The binder in this run covers a mixed surface on a toxin from Thalassobaculum, made up of the N-terminal tail and the strand that follows it, the exposed sides of two helices, and a nearby strand and loop. Arginines are plentiful here, interspersed with hydrophobic and acidic side chains. Every structure and every outcome below is a prediction, with no affinity measurement behind it.

Target sequence: MALYRVSRKAQSDIRDIGLHTQRQWGAGQRRKYLAGMEHRFRQLAENPDIAPERTEFNPPVRLARYEKHWVVYLVEPDGVFIVRVVHERMHLPDHLSDT

Starting binder: MESRAERLRRLARAFLRARREGEEAAMRVYDRFLDENPDLVEEYMFFSTALGRLRRIFPGGSFEADYDREVEEIVRAAQ

Predicted structure:
Amino acid sequence: MALYRVSRKAQSDIRDIGLHTQRQWGAGQRRKYLAGMEHRFRQLAENPDIAPERTEFNPPVRLARYEKHWVVYLVEPDGVFIVRVVHERMHLPDHLSDT
Amino acid sequence: MESRAERLRRLARAFLRARREGEEAAMRVYDRFLDENPDLVEEYMFFSTALGRLRRIFPGGSFEADYDREVEEIVRAAQ
Repeated sequence: MALYRVSRKAQSDIRDIGLHTQRQWGAGQRRKYLAGMEHRFRQLAENPDIAPERTEFNPPVRLARYEKHWVVYLVEPDGVFIVRVVHERMHLPDHLSDT
Repeated sequence: MESRAERLRRLARAFLRARREGEEAAMRVYDRFLDENPDLVEEYMFFSTALGRLRRIFPGGSFEADYDREVEEIVRAAQ
């Protein structure tokens, strides 16, 4: 079974997304949104090459869409490493380079 | 009522017990946990990180003490 692991910074991103979702739409929507995100992470772990490398970043990363967020990840021999989860409206180079 | 930390520790113990029967048995315990505890999806995602780390370092899955340490760090951080 392919696995994923989540960086400390991505853990913070996910917590913030959960809190925001809960404030706007309640605990039920928070659970649904995050469960879908978990499923997306499993899909990426099973098929890491679904998105191409983006060489405008250093080191290059891959970007996959989940709903209103970009999942930023790296490929590992036995799965993927989730680096960040950022809102679709954010300018990705600023959020990846400076954080 | 069972706390979030108590549920995560119960998962860890059930997972470790099931590993004596094989990796597939352990992963079924792990997968069923989310179905039964949907409010812990964040902790579930972070717990998968600990599992992936141990499998990469020790493919045979033999260092359960290190696994318990990682689980406690995740439980502490999730509170």

The binder has four helices, and at the outset it has no reliable modelled position on the toxin. Each variant is built on the incumbent, the best design so far, and compared with it. Edits always refer to binder positions.

## Variant 1: V41Y

V41Y puts a large aromatic ring in place of a small branched side chain in the binder's third helix. With the starting design unplaced, Val41 has no assignable partners. The predicted effect is negative. The variant also lacks a dependable pose, so there are no contacts to explain the result, and the starting design stays.

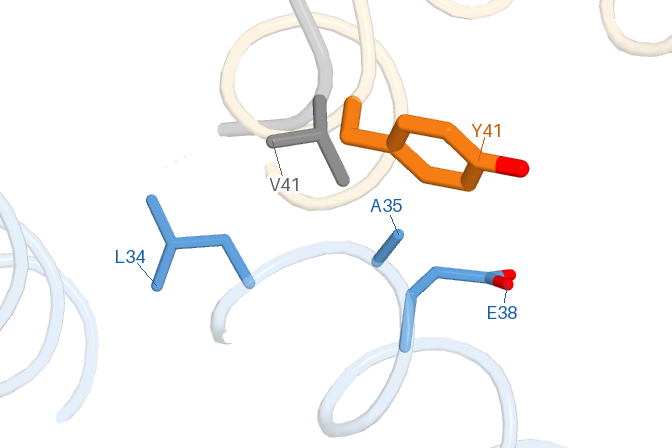
V41Y near target Leu34, Ala35 and Glu38, with the old side chain gray, the new one orange and the target's residues blue. Only one of the repeated predictions is pictured each time, with dashes for its possible hydrogen bonds; a bond that most other predictions lack is treated as absent in the text.

## Variant 2: L34I/R55K

L34I/R55K makes conservative exchanges in the second and third helices, where neither original residue has defined contacts. The pair is computed to be unfavorable. The binder still has no settled position, and we cannot tell which edit is responsible. Neither is kept.

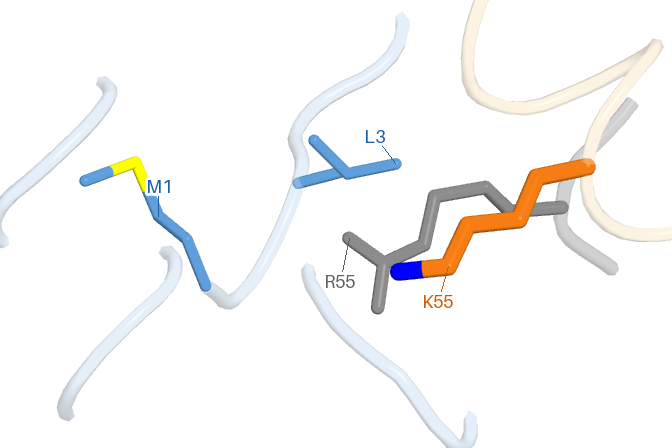
R55K shown with target Met1 and Leu3.

## Variant 3: S48N/T49S

S48N/T49S changes neighboring small polar residues in the third helix, again with no known partners. The modelled interface improves, and this variant becomes the incumbent.

The binder now has a defined position. Its Asn48 lies against target Tyr4, while Ser49 meets target Arg5 and Val6 and hydrogen-bonds to the Val6 backbone. A small hydroxyl side chain plausibly lets the helix approach the strand closely enough to reach its backbone, although the two edits cannot be credited separately.

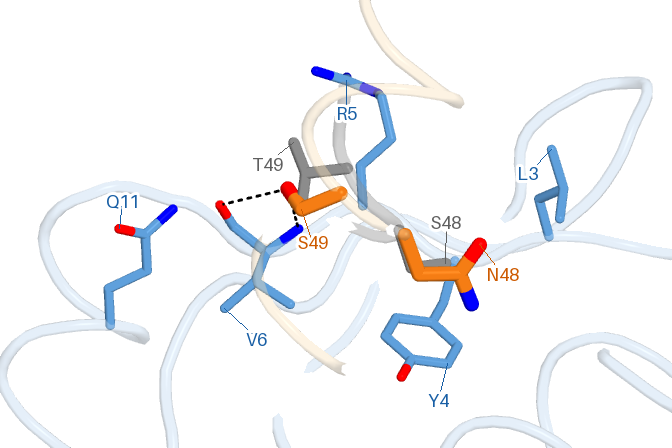
S48N/T49S beside target Leu3, Tyr4, Arg5, Val6 and Gln11.

## Variant 4: R55Y

R55Y replaces a third-helix arginine that only grazes target Leu3 and Asp78. The predicted effect is neutral, and the incumbent stands. Tyr55 rests on target Met1 and Leu3, and binder Glu42 picks up contact with target Arg15. The added packing may simply offset the loss of a positive charge near the target's aspartate.

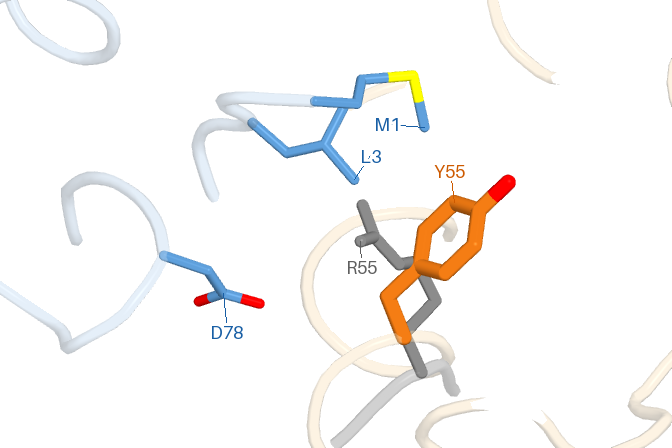
R55Y with target Met1, Leu3 and Asp78.

## Variant 5: G52T

G52T adds a side chain one helical turn beyond Ser49, where the glycine makes only glancing contact with target Leu3 and Arg5. The modelled interface improves greatly, and Thr52 is carried forward.

The threonine fits against target Tyr4 and Arg5. Farther away, target Arg15 gains a salt bridge with binder Glu43 and a hydrogen bond with the backbone of binder Ile74. My reading is that threonine fills a gap beside the strand with a compact, partly polar group, helping the whole binder to settle.

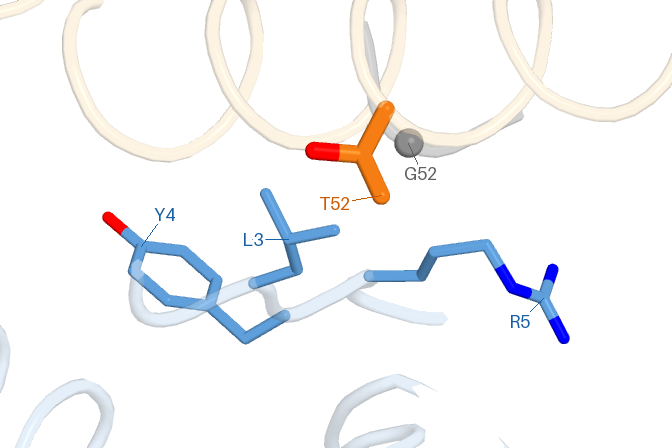
G52T against target Leu3, Tyr4 and Arg5.

## Variant 6: T52R

T52R substitutes a long, charged side chain for the threonine lying against target Tyr4 and Arg5. This is computed to be unfavorable, so threonine stays.

Locally, Arg52 looks productive. It runs along target Leu3, Tyr4 and Arg5, hydrogen-bonds to the backbones of Leu3 and Asp78, and forms a salt bridge with Asp78. But binder Asn48 loses its packing and hydrogen bond with target Tyr4, and binder Arg53 loses contact with target Arg5. The larger side chain seems to gain its contacts at its neighbors' expense.

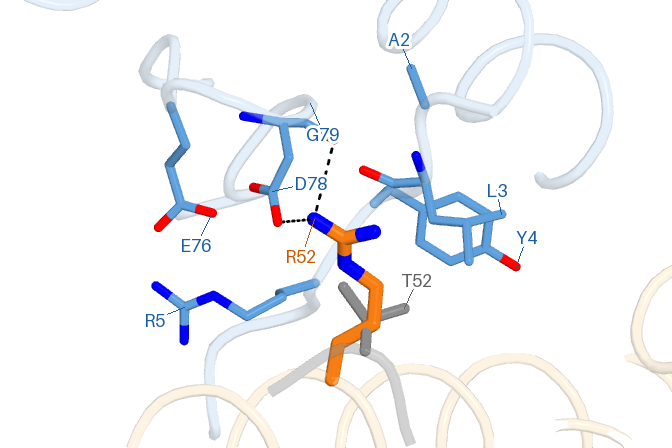
T52R with target Leu3, Tyr4, Arg5, Glu76 and Asp78.

## Variant 7: R56L/F63R

R56L/F63R alters the third helix and the loop after it. Binder Arg56 forms salt bridges with target Glu76 and Asp78, despite lying near the like charge of target Arg5, whereas Phe63 has no lasting target contact.

The modelled interface deteriorates sharply, leaving no credible pose, and both edits are dropped. Leucine cannot pair with the acidic patch, which is the likeliest cause, but replacing Phe63 could also disturb the binder's own fold.

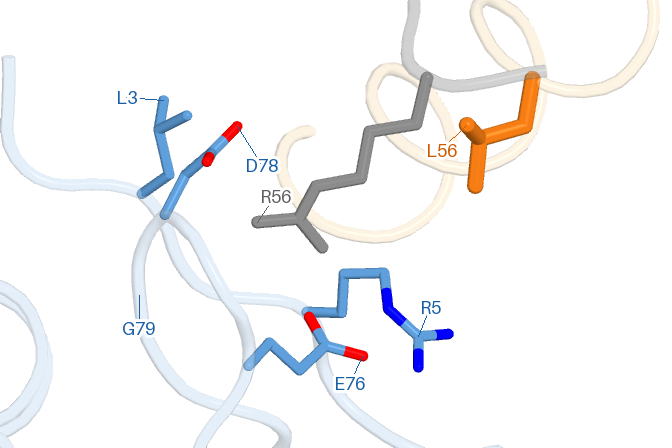
R56L, overlaid on the earlier design's pose, near target Arg5, Glu76 and Asp78.

## Variant 8: M27Q/T52I/A78M

M27Q/T52I/A78M spans three helices. Binder Met27 brushes target Met1 and Arg42, Thr52 sits against target Tyr4 and Arg5, and Ala78 just reaches target Arg15. The predicted effect is negative, and the incumbent is retained.

Gln27 contacts target Met1, and Met78 remains marginal. Ile52 keeps target Arg5 but not Tyr4, which binder Asn48 also loses. Binder Glu42 and Met45 gain packing, but the Glu43 salt bridge to target Arg15 goes and binder Arg53 comes close to target Arg8. Extra bulk at 52 may again be unsettling the strand contacts, though the other edits cloud that inference.

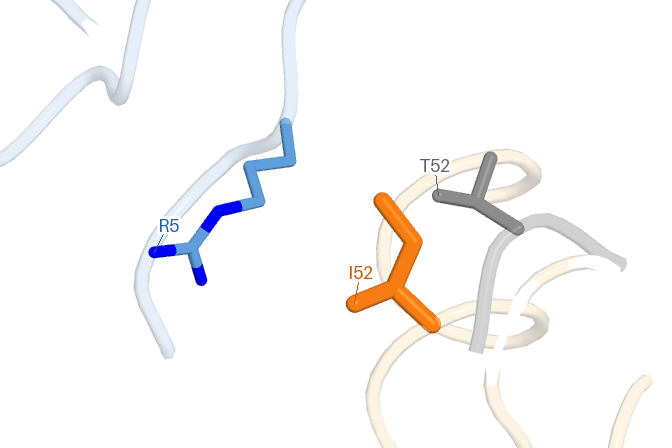
T52I beside target Arg5, with the old binder overlaid on the new pose.

## Variant 9: P38W/F46Q

P38W/F46Q changes binder Pro38, which meets target Arg31 from the loop before the third helix, and Phe46, whose ring lies across target Gln11, Ile14 and Arg15. The combination is computed to be strongly unfavorable and is discarded.

The binder can no longer be placed with confidence. Glutamine gives up a broad nonpolar face, while tryptophan adds bulk and removes proline's constraint on the loop. Either could account for the loss.

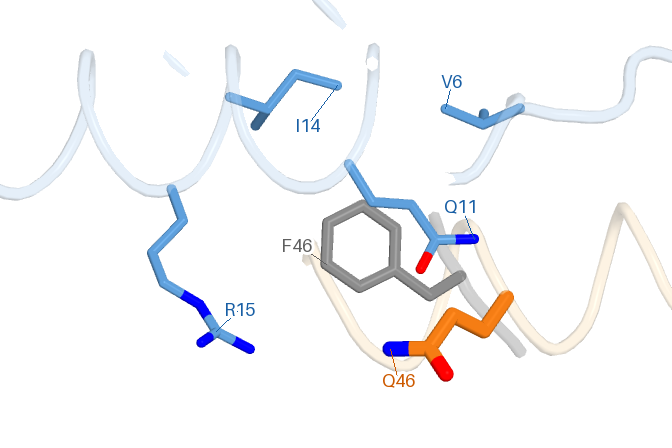
F46Q with target Val6, Gln11, Ile14 and Arg15.

## Variant 10: R19A/M27D/Y30K

R19A/M27D/Y30K edits the first two helices. Binder Arg19 and Tyr30 have no persistent target contacts, and Met27 lightly touches target Met1 and Arg42. The modelled interface improves, and all three edits join the incumbent.

The contacts do not explain why. Ala19 stays clear of the target, Asp27 only skims target Met1, and Lys30 sits near the like charge of target Arg42. The hydrogen bond from binder Asn48 to target Tyr4 is lost, as is the salt bridge from binder Glu73 to target Arg8.

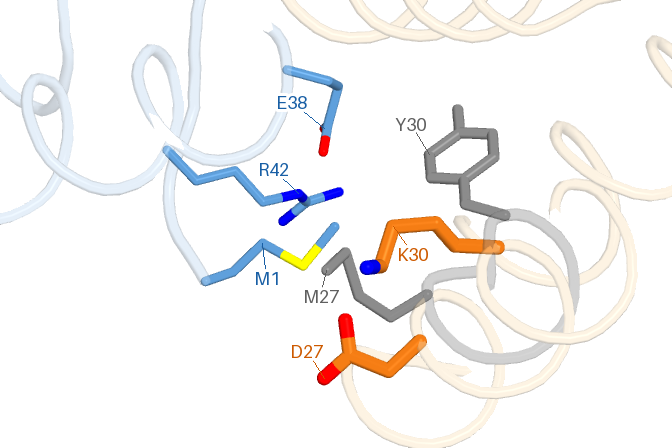
M27D/Y30K near target Met1, Glu38 and Arg42.

## Variant 11: A26L/F46R/T52D

A26L/F46R/T52D takes in Ala26, a second-helix residue with no regular target partner, and two interface positions. Phe46 covers target Gln11, Ile14 and Arg15. Thr52 lies along target Leu3, Tyr4 and Arg5 and, in this incumbent, hydrogen-bonds to the Tyr4 backbone.

The predicted effect is strongly negative, with no trustworthy pose, and nothing is kept. Arg46 would bring positive charge up to target Arg15, and Asp52 would put a carboxylate into a close-fitting site. Both are plausible liabilities, but neither is isolated.

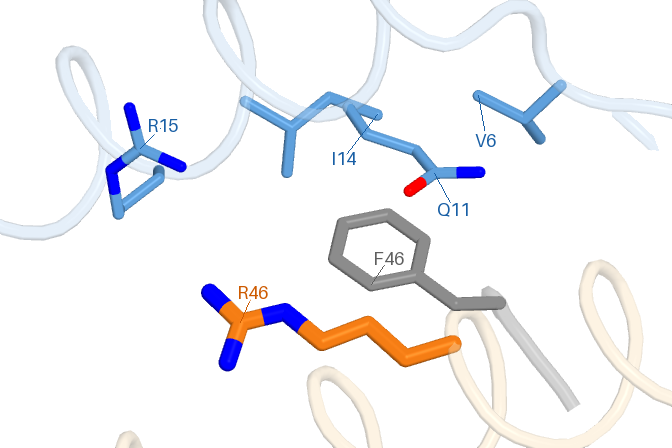
F46R with target Val6, Gln11, Ile14 and Arg15.

## Variant 12: L11F/E23R

L11F/E23R enlarges a first-helix residue with no stable target contact and reverses the charge of Glu23, which touches target Met1 and hydrogen-bonds to its backbone from the second helix. The pair is computed to be favorable and gives the new incumbent.

Phe11 stays off the target, and Arg23 bonds to target Met1 backbone to backbone. Binder Phe15 and Asp27 also engage Met1, by packing and by a hydrogen bond to its backbone respectively, while binder Asp39 gains packing against target Arg31. The benefit may be indirect, a better seating of the toxin's N terminus, and cannot be assigned to either edit alone.

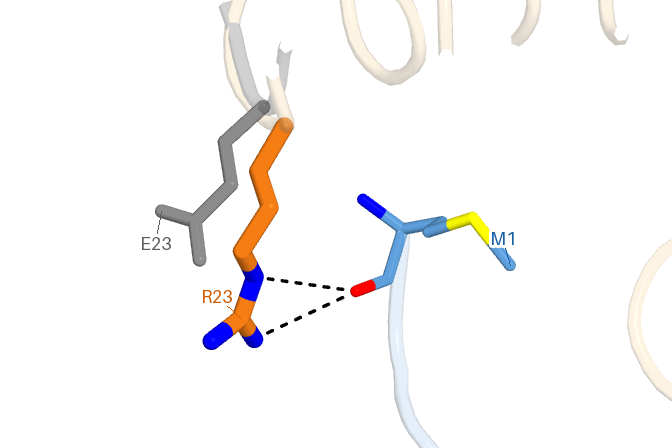
E23R next to target Met1.

## Variant 13: D27E

D27E lengthens an acidic side chain that hydrogen-bonds to the backbone of target Met1 and forms a salt bridge with target Arg42. The modelled interface is essentially unchanged, so Asp27 stays. Glu27 makes the same interactions, suggesting that this site accepts a carboxylate at either reach.

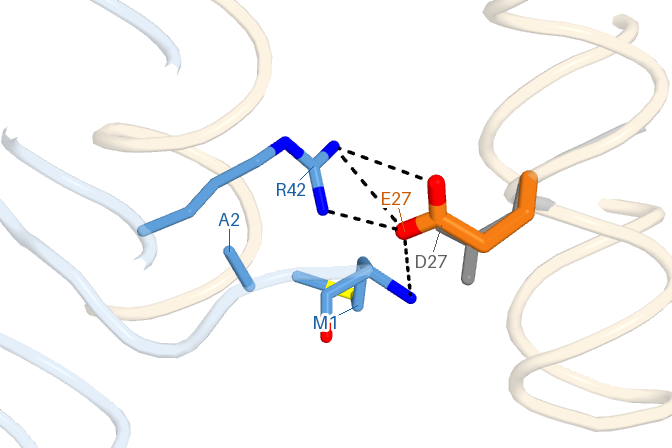
D27E with target Met1, Ala2 and Arg42.

## Variant 14: D39Y

D39Y replaces the loop aspartate that lies against target Arg31 and pairs with its charge. The modelled interface deteriorates severely, the pose becomes uncertain, and the edit is rejected. As a lone edit, this one is informative: the loop probably depends on that salt bridge, although the bulk of tyrosine may add to the damage.

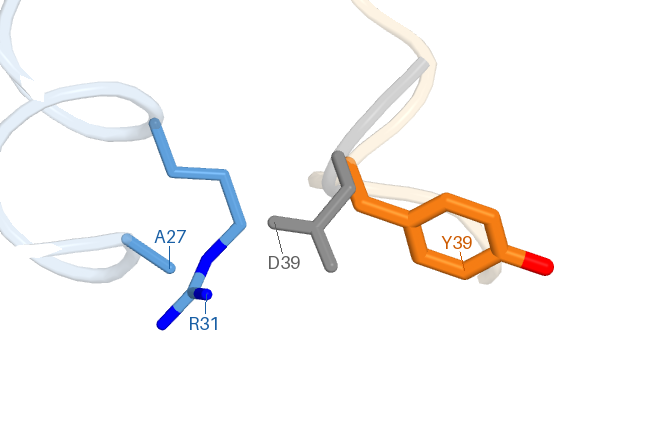
D39Y near target Ala27 and Arg31.

## Variant 15: F46T

F46T puts a short branched side chain in place of the ring spanning target Gln11, Ile14 and Arg15. The predicted effect is heavily negative, and Phe46 stays. No dependable pose remains, presumably because threonine cannot cover the isoleucine and the aliphatic stems of its neighbors. Losing the ring could therefore have been enough to undo variants 9 and 11 as well.

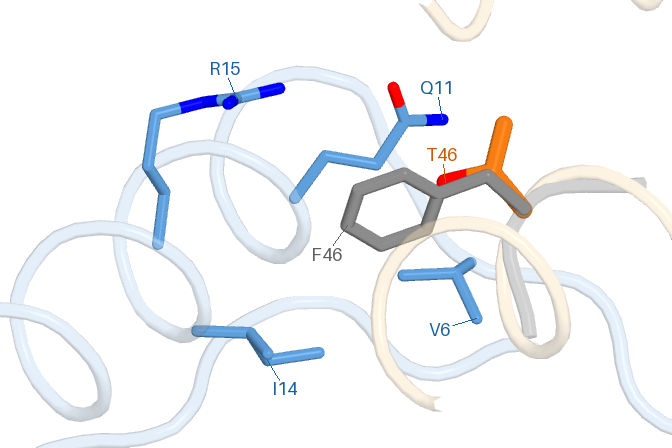
F46T with target Val6, Gln11, Ile14 and Arg15.

## Variant 16: V41I/F46Y

V41I/F46Y slightly enlarges two third-helix residues. Val41 nestles against target Leu34, Ala35 and Glu38, and Phe46 against target Gln11, Ile14 and Arg15. The pair is computed to be roughly neutral, and the incumbent holds.

Ile41 keeps the valine's partners. Tyr46 concentrates on target Gln11, touching it and hydrogen-bonding to its backbone, while binder Glu42 takes up contact with target Ile14 and Arg15. Of the replacements tried at 46, only this aromatic one is tolerated, which suggests that the ring is what matters.

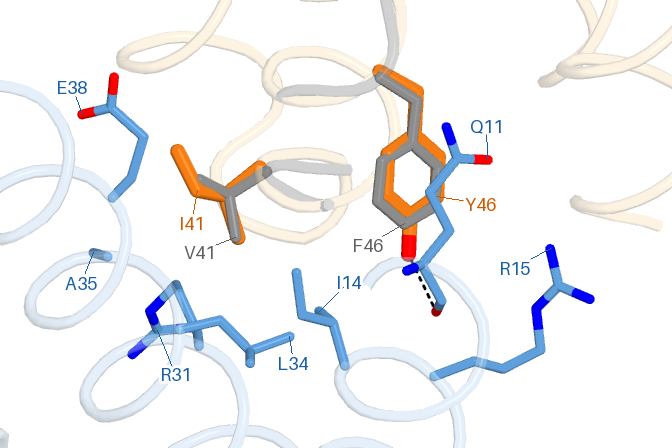
V41I/F46Y with target Gln11, Ile14, Arg15, Leu34, Ala35 and Glu38.

## Variant 17: R55Q/E70Y

R55Q/E70Y changes Arg55, which now just brushes target Met1, and Glu70, a fourth-helix residue with no sustained target contact. The result is computed to be highly unfavorable, and neither edit is kept.

Neither new side chain engages the target, yet binder Asp39 loses its packing with target Arg31, Asn48 its hydrogen bond to the target Ala2 backbone, and Ser49 its packing with target Val6. This suggests a shift of the whole binder, for which the local contacts offer no explanation.

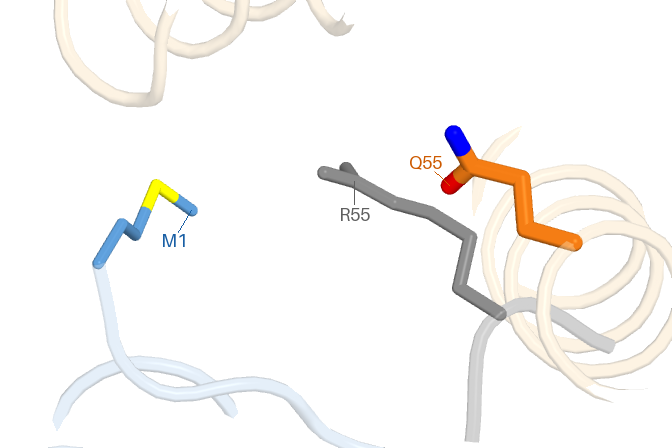
R55Q near target Met1.

## Variant 18: T52V/E70D

T52V/E70D exchanges the hydroxyl of Thr52, which lies along target Leu3, Tyr4 and Arg5, for a methyl, and shortens Glu70, which is off the interface. The modelled interface deteriorates drastically, no reliable pose survives, and the incumbent remains.

Valine is nearly the same shape as threonine, so the hydroxyl may matter, consistent with the backbone hydrogen bond seen earlier. However, both variants that alter Glu70 fare very badly, and it may have a structural role of its own.

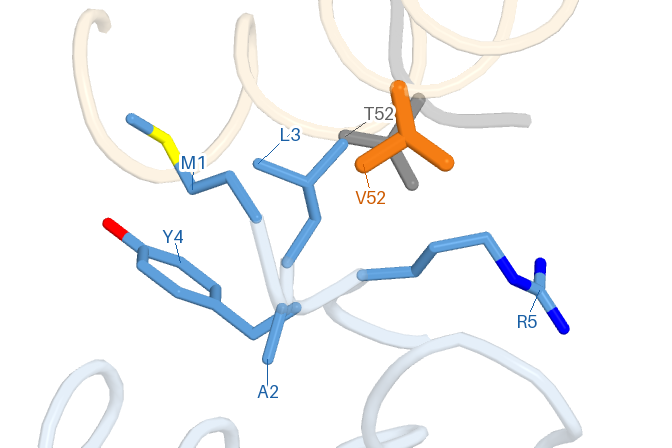
T52V with target Met1, Ala2, Leu3, Tyr4 and Arg5.

## What the target wants

The best design is variant 12, which carries L11F/R19A/E23R/M27D/Y30K/S48N/T49S/G52T. Its predicted interface is confident and greatly improved over the start.

Final binder: MESRAERLRRFARAFLRAAREGREAADRVKDRFLDENPDLVEEYMFFNSALTRLRRIFPGGSFEADYDREVEEIVRAAQ

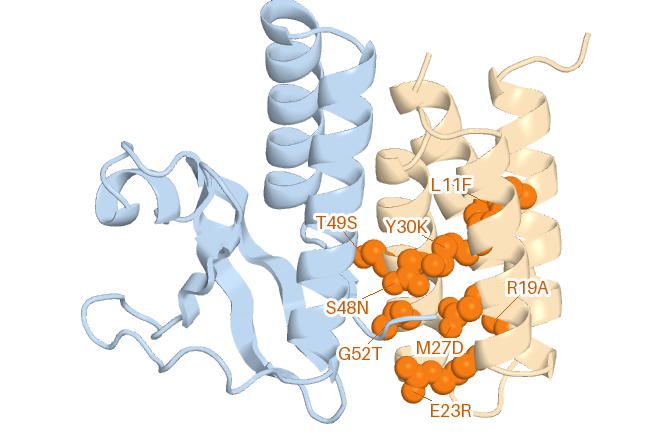
The whole final complex, with the target pale blue, the binder pale orange and side chains that differ from the start as orange spheres.

The predictions favor a binder whose third helix carries the interface, with compact polar residues facing the toxin's first strand. Binder Asn48 and Ser49 reach the backbones of target Ala2 and Val6, and Thr52, the clearest single gain, fits along target Leu3, Tyr4 and Arg5. Against the target's helices, they favor an aromatic ring at binder position 46 for Gln11, Ile14 and Arg15, and valine or isoleucine at 41 for Leu34, Ala35 and Glu38. Binder Met45, never edited, adds hydrophobic contact with target Tyr4 and Phe41.

Around this core, the models favor complementary charges: binder Asp39 for target Arg31, either acid at binder position 27 for target Arg42, and probably binder Arg56 for target Glu76 and Asp78. Binder Glu42 and Glu73 also pair with target Arg30 and Arg8, though neither is tested, and binder Phe15, Arg23, Asp27 and Leu51 gather around target Met1.

The predictions argue against losing the ring at binder position 46, trading the acid at 39 for a bulky neutral residue, or replacing Thr52 with something larger or charged. More tentatively, they discourage removing the Thr52 hydroxyl or altering Glu70. Extra contacts at an edited residue are no assurance of better predicted binding, especially when its neighbors lose theirs.